User: This site mixes exposed hydrophobic side chains with charges of both signs and accessible backbone. How can a binder cover the greasy parts while repaying the polar groups for the water they lose? The target is a bacterial YbaK/aminoacyl-tRNA synthetase-associated domain-containing protein.

Target sequence: MTQRMGKEEVIAFLHDGGCEFEIVEHEAVFTMEGMEALNLPFGEEVVKNLFLRDDKKRNYYLVVMPEDKPANLKELRTKLEARPLRFASEDDLAQYLGLRGGAVSPFGVLNDEDAAVQVVFDEELRGYRGLGVHPNDNTATLHVALDDMVRIIESHGNSMRFVELSRPEPEE

Starting minibinder, 81 residues: MERLERIFERLYPFYIEAFRKTYRHLGPDVEDDDAFEYAKQQMRGYAGPFARDEEEVEEVMEYAEEYMRENFALLRALGLQ

Here is the predicted structure of the unmutated complex.
């Protein structure tokens, strides 16, 4: 591996591939309130990315889902027909995706040389105009069509699937 | 070293934020070990801009992890509010 795909490399990759995207550059944003304060034109379509592994460290999953939908690891285990799931470590993030905490993104698969990470999208994302995600760096946010993201992941060789994840009943 | 102590002080308000984000993202019934790991990864994102290099990030994160372990019950309670 000669070079990691970071912010500039992801942006160039999208441009070279002819993908339409929006981009907002910003200072590193750490809080949900800080993200809301950016007033992104696509703010309601910013997603969250959970990097998980099974308890035997044999299978790694990158789960992409609506930011406002709580992730239930027991439900994910069942729907993925997986062993018990845990969060992958920060060392795993660096090794498989070339990422650090705070900048997890599906574009991390471009760093996954062996295509070992299984990507899981929430079916709800099919209703989005595009996905708000970082370019492997938390100083910018991209808005990229789901179909382009799927094509990129499949072309890189990673397995990919859609899963219906439930929303809990409204909170009080 | 006094530089690290200043970074620790700058990070103090972010522990509660990390736990609030954790329980919003994973729900109130998430296992404690998973909540801890997710919150720790959020804290790394918070620490990066204050550190001058990767070695300093790791030193800060060792402290942050210890603080979170020692104060887990309080941080959980505040994160669930």
């Amino acid at each position: 591996m000669t070079q990691r795909m970071g912010k500039e490399e992801v942006i160039a990759f999208l441009h070279d591939g002819g993908c339409e995207f929006e981009i907002v550059e910003h200072e590193a944003v750490f809080t949900m309130e800080g993200m809301e304060a950016l007033n992104l034109p696509f703010g309601e379509e910013v997603v969250k990315n959970l990097f998980l592994r099974d308890d035997k460290k044999r299978n790694y999953y990158l789960v992409v889902m609506p930011e406002d939908k709580p992730a239930n690891l027991k439900e994910l285990r069942t729907k993925l027909e997986a062993r018990p799931l845990r969060f992958a470590s920060e060392d795993d993030l660096a090794q498989y995706l070339g990422l650090r905490g705070g900048a997890v993104s599906p574009f991390g698969v471009l760093n996954d040389e062996d295509a070992a990470v299984q990507v899981v999208f929430d079916e709800e994302l099919r209703g989005y105009r595009g996905l708000g995600v970082h370019p492997n760096d938390n100083t910018a946010t991209l808005h990229v069509a789901l179909d382009d993201m799927v094509r990129i992941i499949e072309s890189h060789g990673n397995s990919m699937r859609f899963v219906e994840l439930s929303r809990p009943e409204p909170e009080e | 070293m006094e530089r690290l102590e200043r970074i620790f002080e700058r990070l103090y308000p972010f522990y509660i934020e990390a736990f609030r984000k954790t329980y919003r993202h994973l729900g109130p019934d998430v296992e404690d070990d998973d909540a801890f790991e997710y919150a720790k990864q959020q804290m790394r994102g918070y620490a990066g801009p204050f550190a001058r290099d990767e070695e300093e990030v790791e030193e800060v994160m060792e402290y942050a992890e210890e603080y979170m372990r020692e104060n887990f019950a309080l941080l959980r309670a505040l994160g669930l509010q």

Advisor: It has to match both shape and hydrogen bonding. All structures and binding effects here come from computational prediction, not laboratory measurement. Each candidate makes one mutation in the reference, the best design so far, and is compared with it.

User: Does L26I, in binder helix 1, strengthen or weaken the complex?

Advisor: It is predicted to weaken it greatly. Leucine rests against target L50 and F87, whereas the isoleucine candidate has no reliable binding arrangement. The two residues are similarly hydrophobic, so branching next to the backbone may be the difficulty.

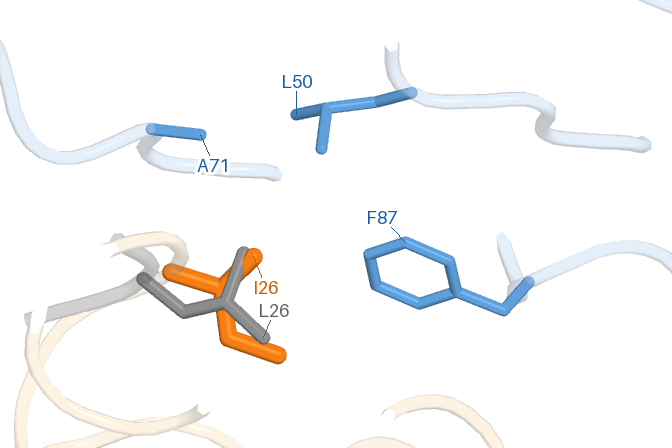
L26I near target L50, A71 and F87, with the old side chain gray, the new one orange and target residues blue. Throughout, dashed lines are the polar contacts of just the one model drawn; the text counts only contacts that most of the models share.

User: Does H25Q, next door, improve complementarity at the interface?

Advisor: No, predicted binding worsens sharply. H25 lies against target K48, hydrogen-bonds to E67, and uses its backbone to bond with K48 and A71. With glutamine, the binder cannot be placed confidently, suggesting that polarity alone cannot replace the ring.

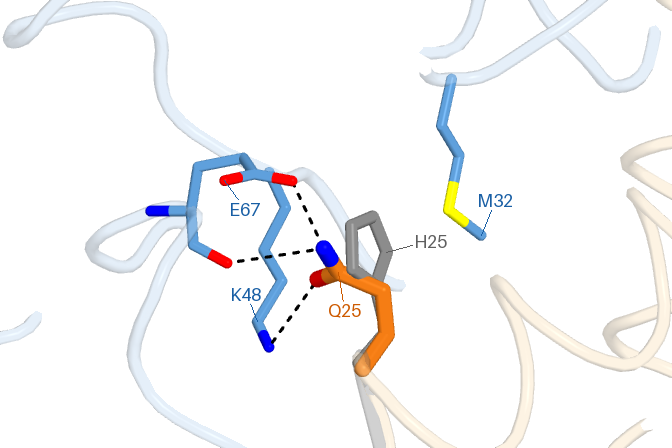
H25Q beside target M32, K48 and E67.

User: Does Q41E, in helix 2, make this a weaker binder?

Advisor: Yes, far weaker in the prediction. Q41 hydrogen-bonds to the backbone of target A88 and touches E90; with glutamate, the docking is uncertain. Glutamate lacks the amide's hydrogen-bond donor and would bring negative charge near E90, both plausible costs.

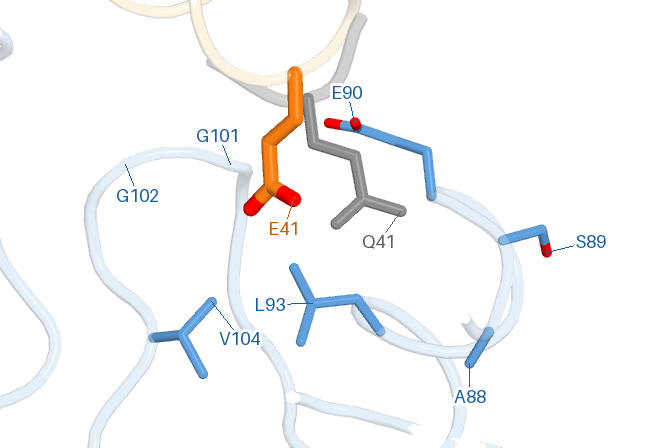
Q41E amid target A88, E90, L93 and G101.

User: Is binding impaired by D34N, also in helix 2?

Advisor: Not at all; predicted binding is enhanced, and this candidate becomes the reference. Asparagine gives up aspartate's salt bridge to target R86, stays against L73, R86 and F87, and adds hydrogen bonds to the backbone of L85 and F87. An amide both donates and accepts, which probably suits this strand better than a charge does.

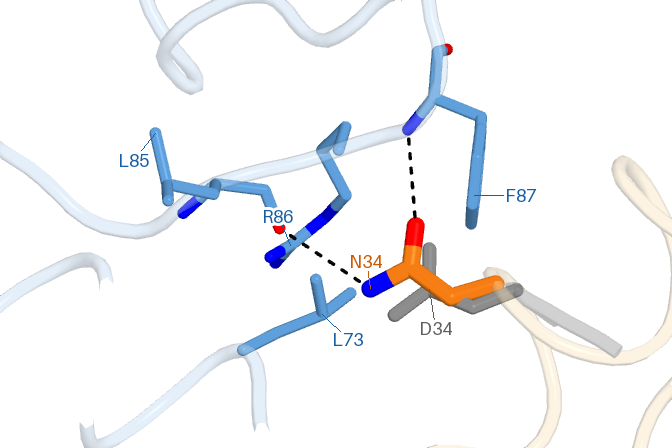
D34N with target L73, L85, R86 and F87.

User: Any binding benefit from N34H?

Advisor: None, it's a predicted liability, so N34 stays. Histidine keeps only the contact with target L73, losing both backbone bonds, and binder Q41 leaves target E90. The ring presumably cannot reproduce the amide's geometry.

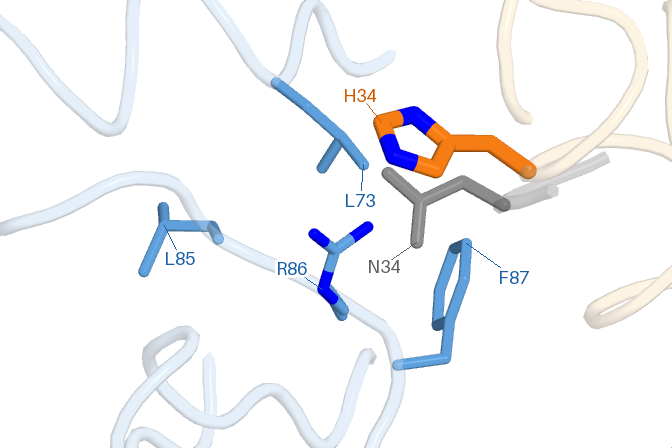
N34H alongside target L73, L85, R86 and F87.

User: Say what L26F does to the interaction.

Advisor: It loosens the modelled interaction severely. Leucine's fit against target L50 and F87 gives way to an uncertain complex. Phenylalanine may be too large or too flat for this spot.

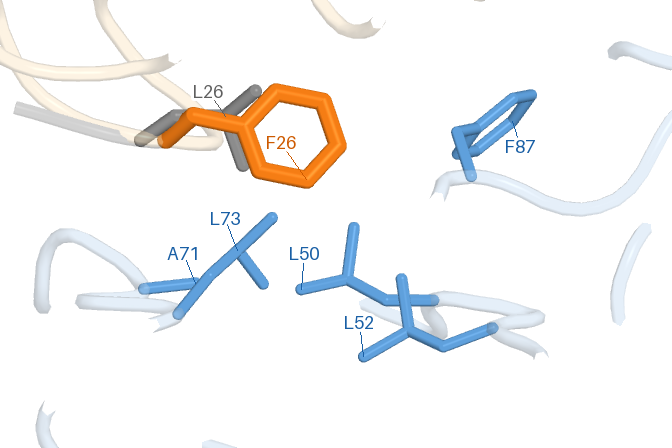
L26F among target L50, L52, L73 and F87.

User: Does H25I strengthen or weaken the complex?

Advisor: It weakens the predicted complex greatly. Isoleucine still touches target K48 and keeps the backbone bond to A71, but the hydrogen bonds to K48 and E67 disappear. Binder Y38 and Q41 also lose target L50 and E90, respectively. A hydrocarbon side chain cannot bond to E67, which likely contributes.

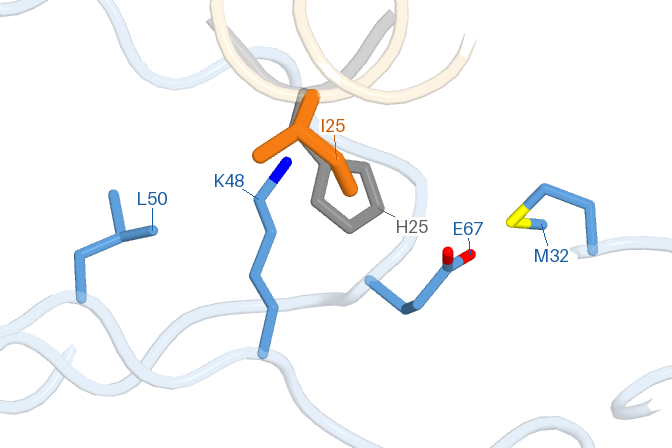
H25I near target M32, K48, L50 and E67.

User: Does E54T, in helix 3, improve complementarity?

Advisor: No, computed binding is about unchanged, and E54 stays. Its salt bridge to target R100 goes, and threonine finds no lasting partner. That ion pair seems to contribute little, as is common where water competes for the charges.

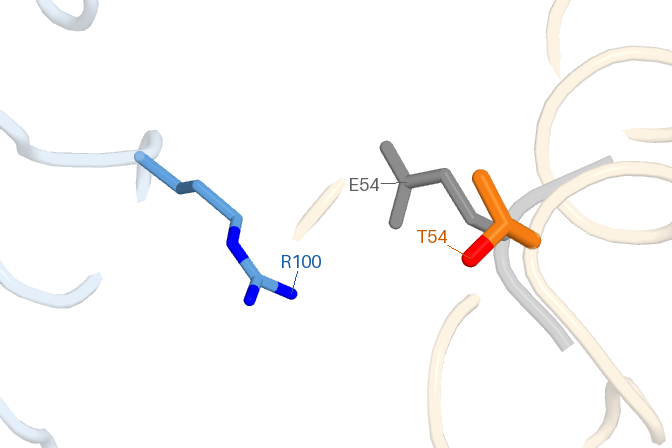
E54T and target R100.

User: Does R24H, in helix 1, make this a weaker binder?

Advisor: No, expected binding is much the same, and the reference stands. Like arginine, histidine touches target M32. It adds a hydrogen bond to target E67, while binder K21 loses contact with M32, so gain and loss may cancel.

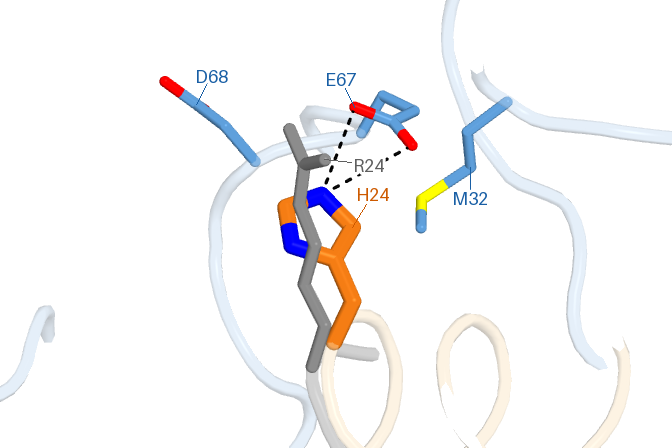
R24H beside target M32, E67 and D68.

User: Is binding impaired by E37Y, in helix 2?

Advisor: Yes, heavily impaired in the prediction. Tyrosine keeps glutamate's contact with target F87 and gains a hydrogen bond to the A88 backbone. However, binder Q41 loses its own bond to A88, and binder E17 and Y38 part from target T31 and L50. The ring may win its bond by displacing more useful contacts.

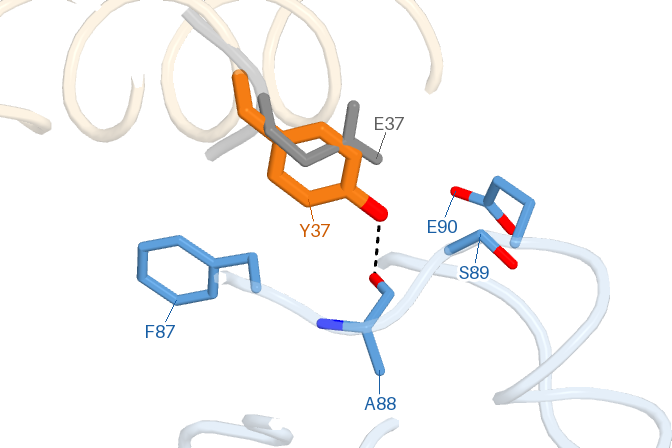
E37Y with target F87, A88, S89 and E90.

User: Any binding benefit from the neighbouring Y38W?

Advisor: None, it's a large predicted liability. Both rings lie against target L50 and F87, but binder E17, K21 and R24 lose their packing at target T31 and M32. New contacts, including a salt bridge from binder K21 to target E33, don't compensate. The bigger ring perhaps shifts how helix 1 sits.

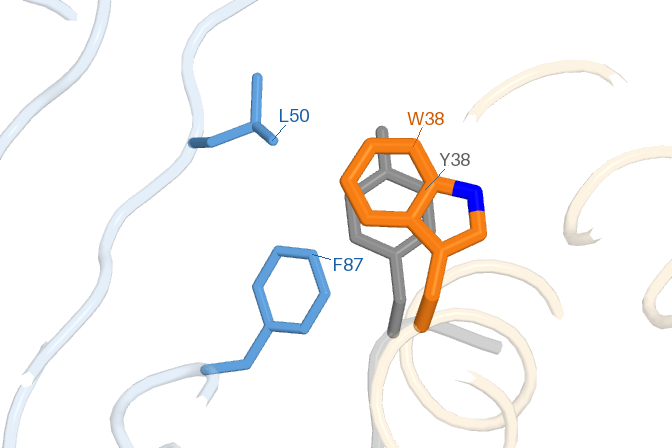
Y38W against target L50 and F87.

User: Say what L26W does to the interaction.

Advisor: It is predicted to loosen it drastically. No dependable arrangement replaces leucine's packing with target L50 and F87. Tryptophan is probably too bulky, though the isoleucine result suggests that shape matters as well as volume.

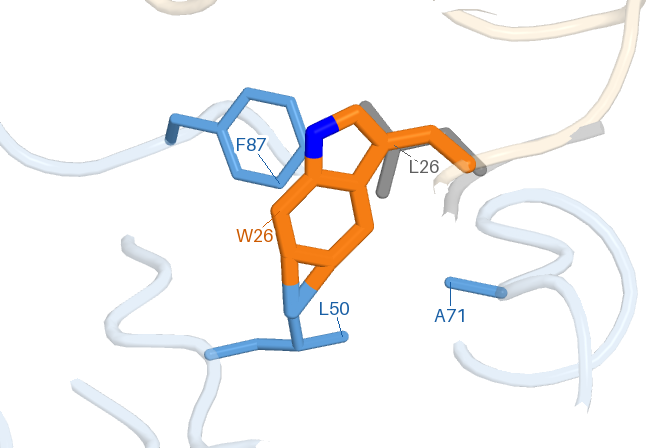
L26W near target L50, A71 and F87.

User: Does R44W, in helix 2, strengthen or weaken the complex?

Advisor: It strengthens the predicted complex, and joins D34N in the reference. Arginine forms a salt bridge with target E90 but sits near the positive R100. Tryptophan lies against E90, R100 and G101, and binder G45 gains a backbone-to-backbone bond with target G101. Less repulsion and a broad packing surface plausibly outweigh losing the bridge and the contacts of binder E37 and Q41 with target F87 and E90.

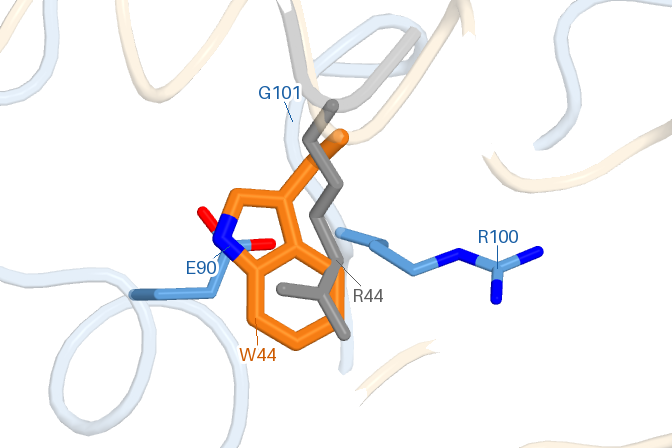
R44W among target E90, R100 and G101.

User: Does G48S, further along that helix, improve complementarity?

Advisor: No, modelled binding is essentially unchanged, so G48 remains. Glycine has no persistent target contact, and serine only grazes target F30. Binder H25 loses packing with target E67, and binder G45 its bond to target G101, suggesting that this bond alone doesn't explain the R44W gain.

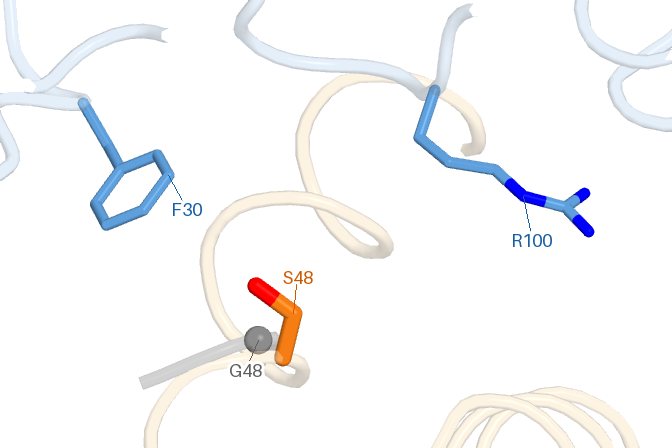
G48S with target F30 and R100.

User: Does E17R, in helix 1, make this a weaker binder?

Advisor: No, predicted binding holds about level, and E17 is kept. Packing against target T31 becomes a hydrogen bond to its backbone. Binder E37, Q41 and P49 gain contacts with target F87, G102 and A28, while binder R24 and Y46 lose target M32 and F30. It looks like an even trade.

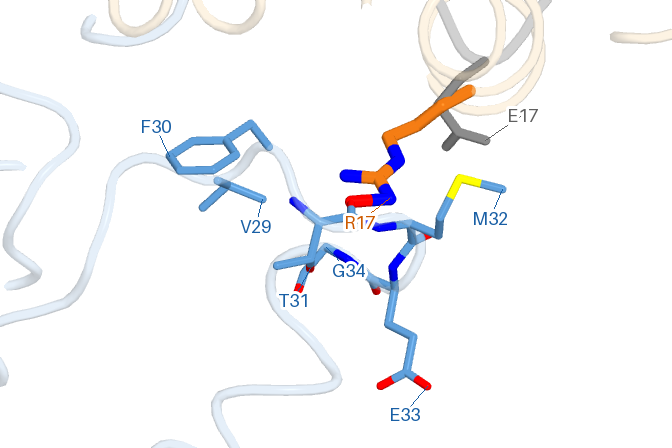
E17R beside target F30, T31, M32 and E33.

User: Is binding impaired by N34Y?

Advisor: Yes, it is predicted to be impaired. Tyrosine keeps the packing with target L73, R86 and F87 and the bond to the L85 backbone, but loses the bond to F87. Packing also thins at binder H25, L26 and W44. With aspartate and histidine also trailing asparagine, the paired backbone bonds appear to be what counts.

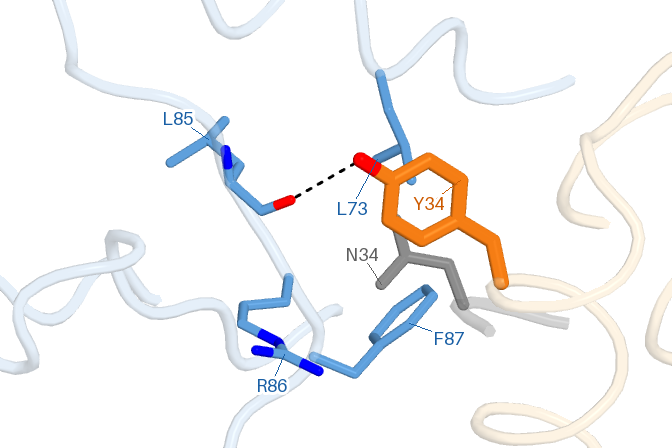
N34Y alongside target L73, L85, R86 and F87.

User: Any binding benefit from L26K?

Advisor: None, it's a major predicted liability, and the binder's placement becomes unreliable. Lysine would put a charge where leucine covers target L50 and F87, and stripping water from that charge is probably costly.

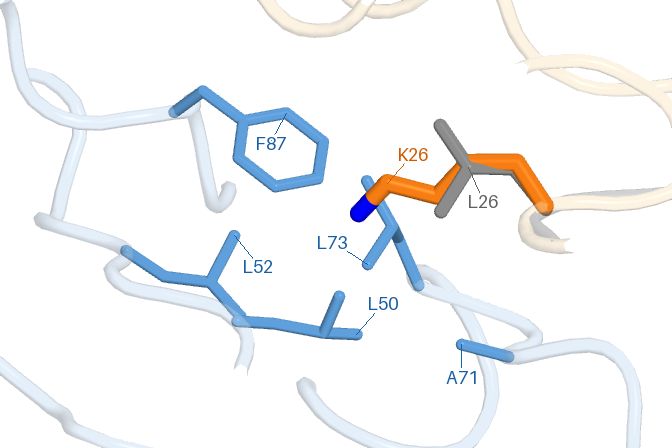
L26K, overlaid on the reference's pose, with target L50, L52, L73 and F87.

User: Say what H25N does to the interaction.

Advisor: It loosens the computed interaction greatly. Asparagine preserves the contacts with target K48 and A71 but neither touches nor bonds to E67. Elsewhere, binder E17 nears the like-charged target E33, and binder E54 meets target R100. Together with glutamine and isoleucine, this suggests that histidine's ring places a polar group particularly well for E67.

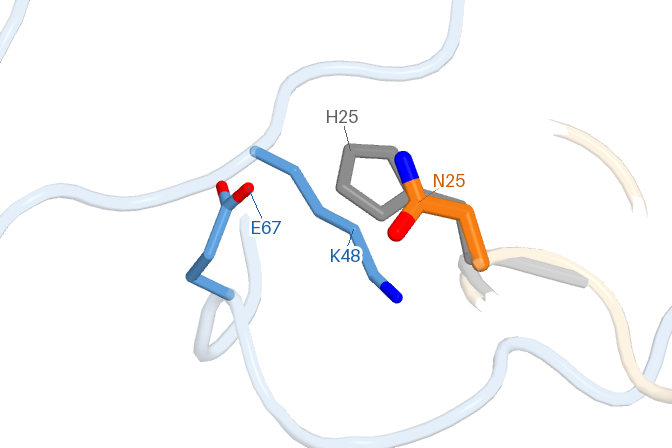
H25N near target K48 and E67.

User: Which design comes out best, and what does this target want from a binder?

Advisor: The best carries D34N and R44W. It is predicted to bind far better than the start, with a confidently modelled interface.

Final sequence: MERLERIFERLYPFYIEAFRKTYRHLGPDVEDDNAFEYAKQQMWGYAGPFARDEEEVEEVMEYAEEYMRENFALLRALGLQ

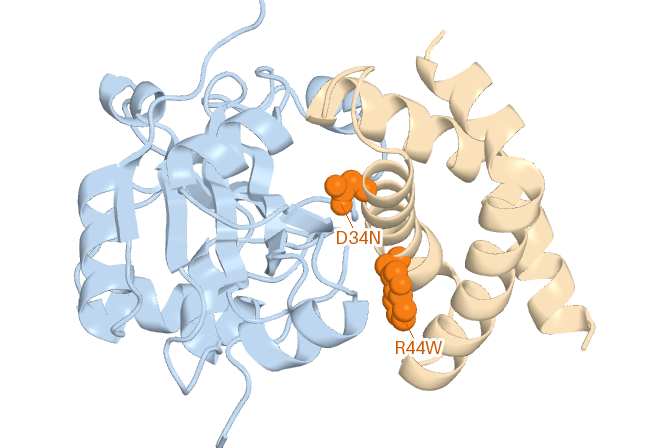
The final complex, with the target pale blue, the binder pale orange and the side chains changed by D34N and R44W as orange spheres.

The predictions favor a close hydrophobic fit over target L50 and F87, supplied by binder L26 and Y38. Around it, they favor precisely placed polar groups: binder H25 for target E67, and the amides of binder N34 and Q41 for the target backbone at L85, F87 and A88. At binder position 44, they prefer tryptophan's broad, neutral ring beside target E90, R100 and G101. Both improvements give up a salt bridge, while binder positions 17, 24, 48 and 54 tolerate the one substitution tried at each.

They argue against changing leucine's shape or charge at 26, replacing histidine at 25, putting an acid at 34 or 41, and adding bulk with rings at 34, 37 or 38. A new contact is worth judging by what the rest of the interface loses to make room for it.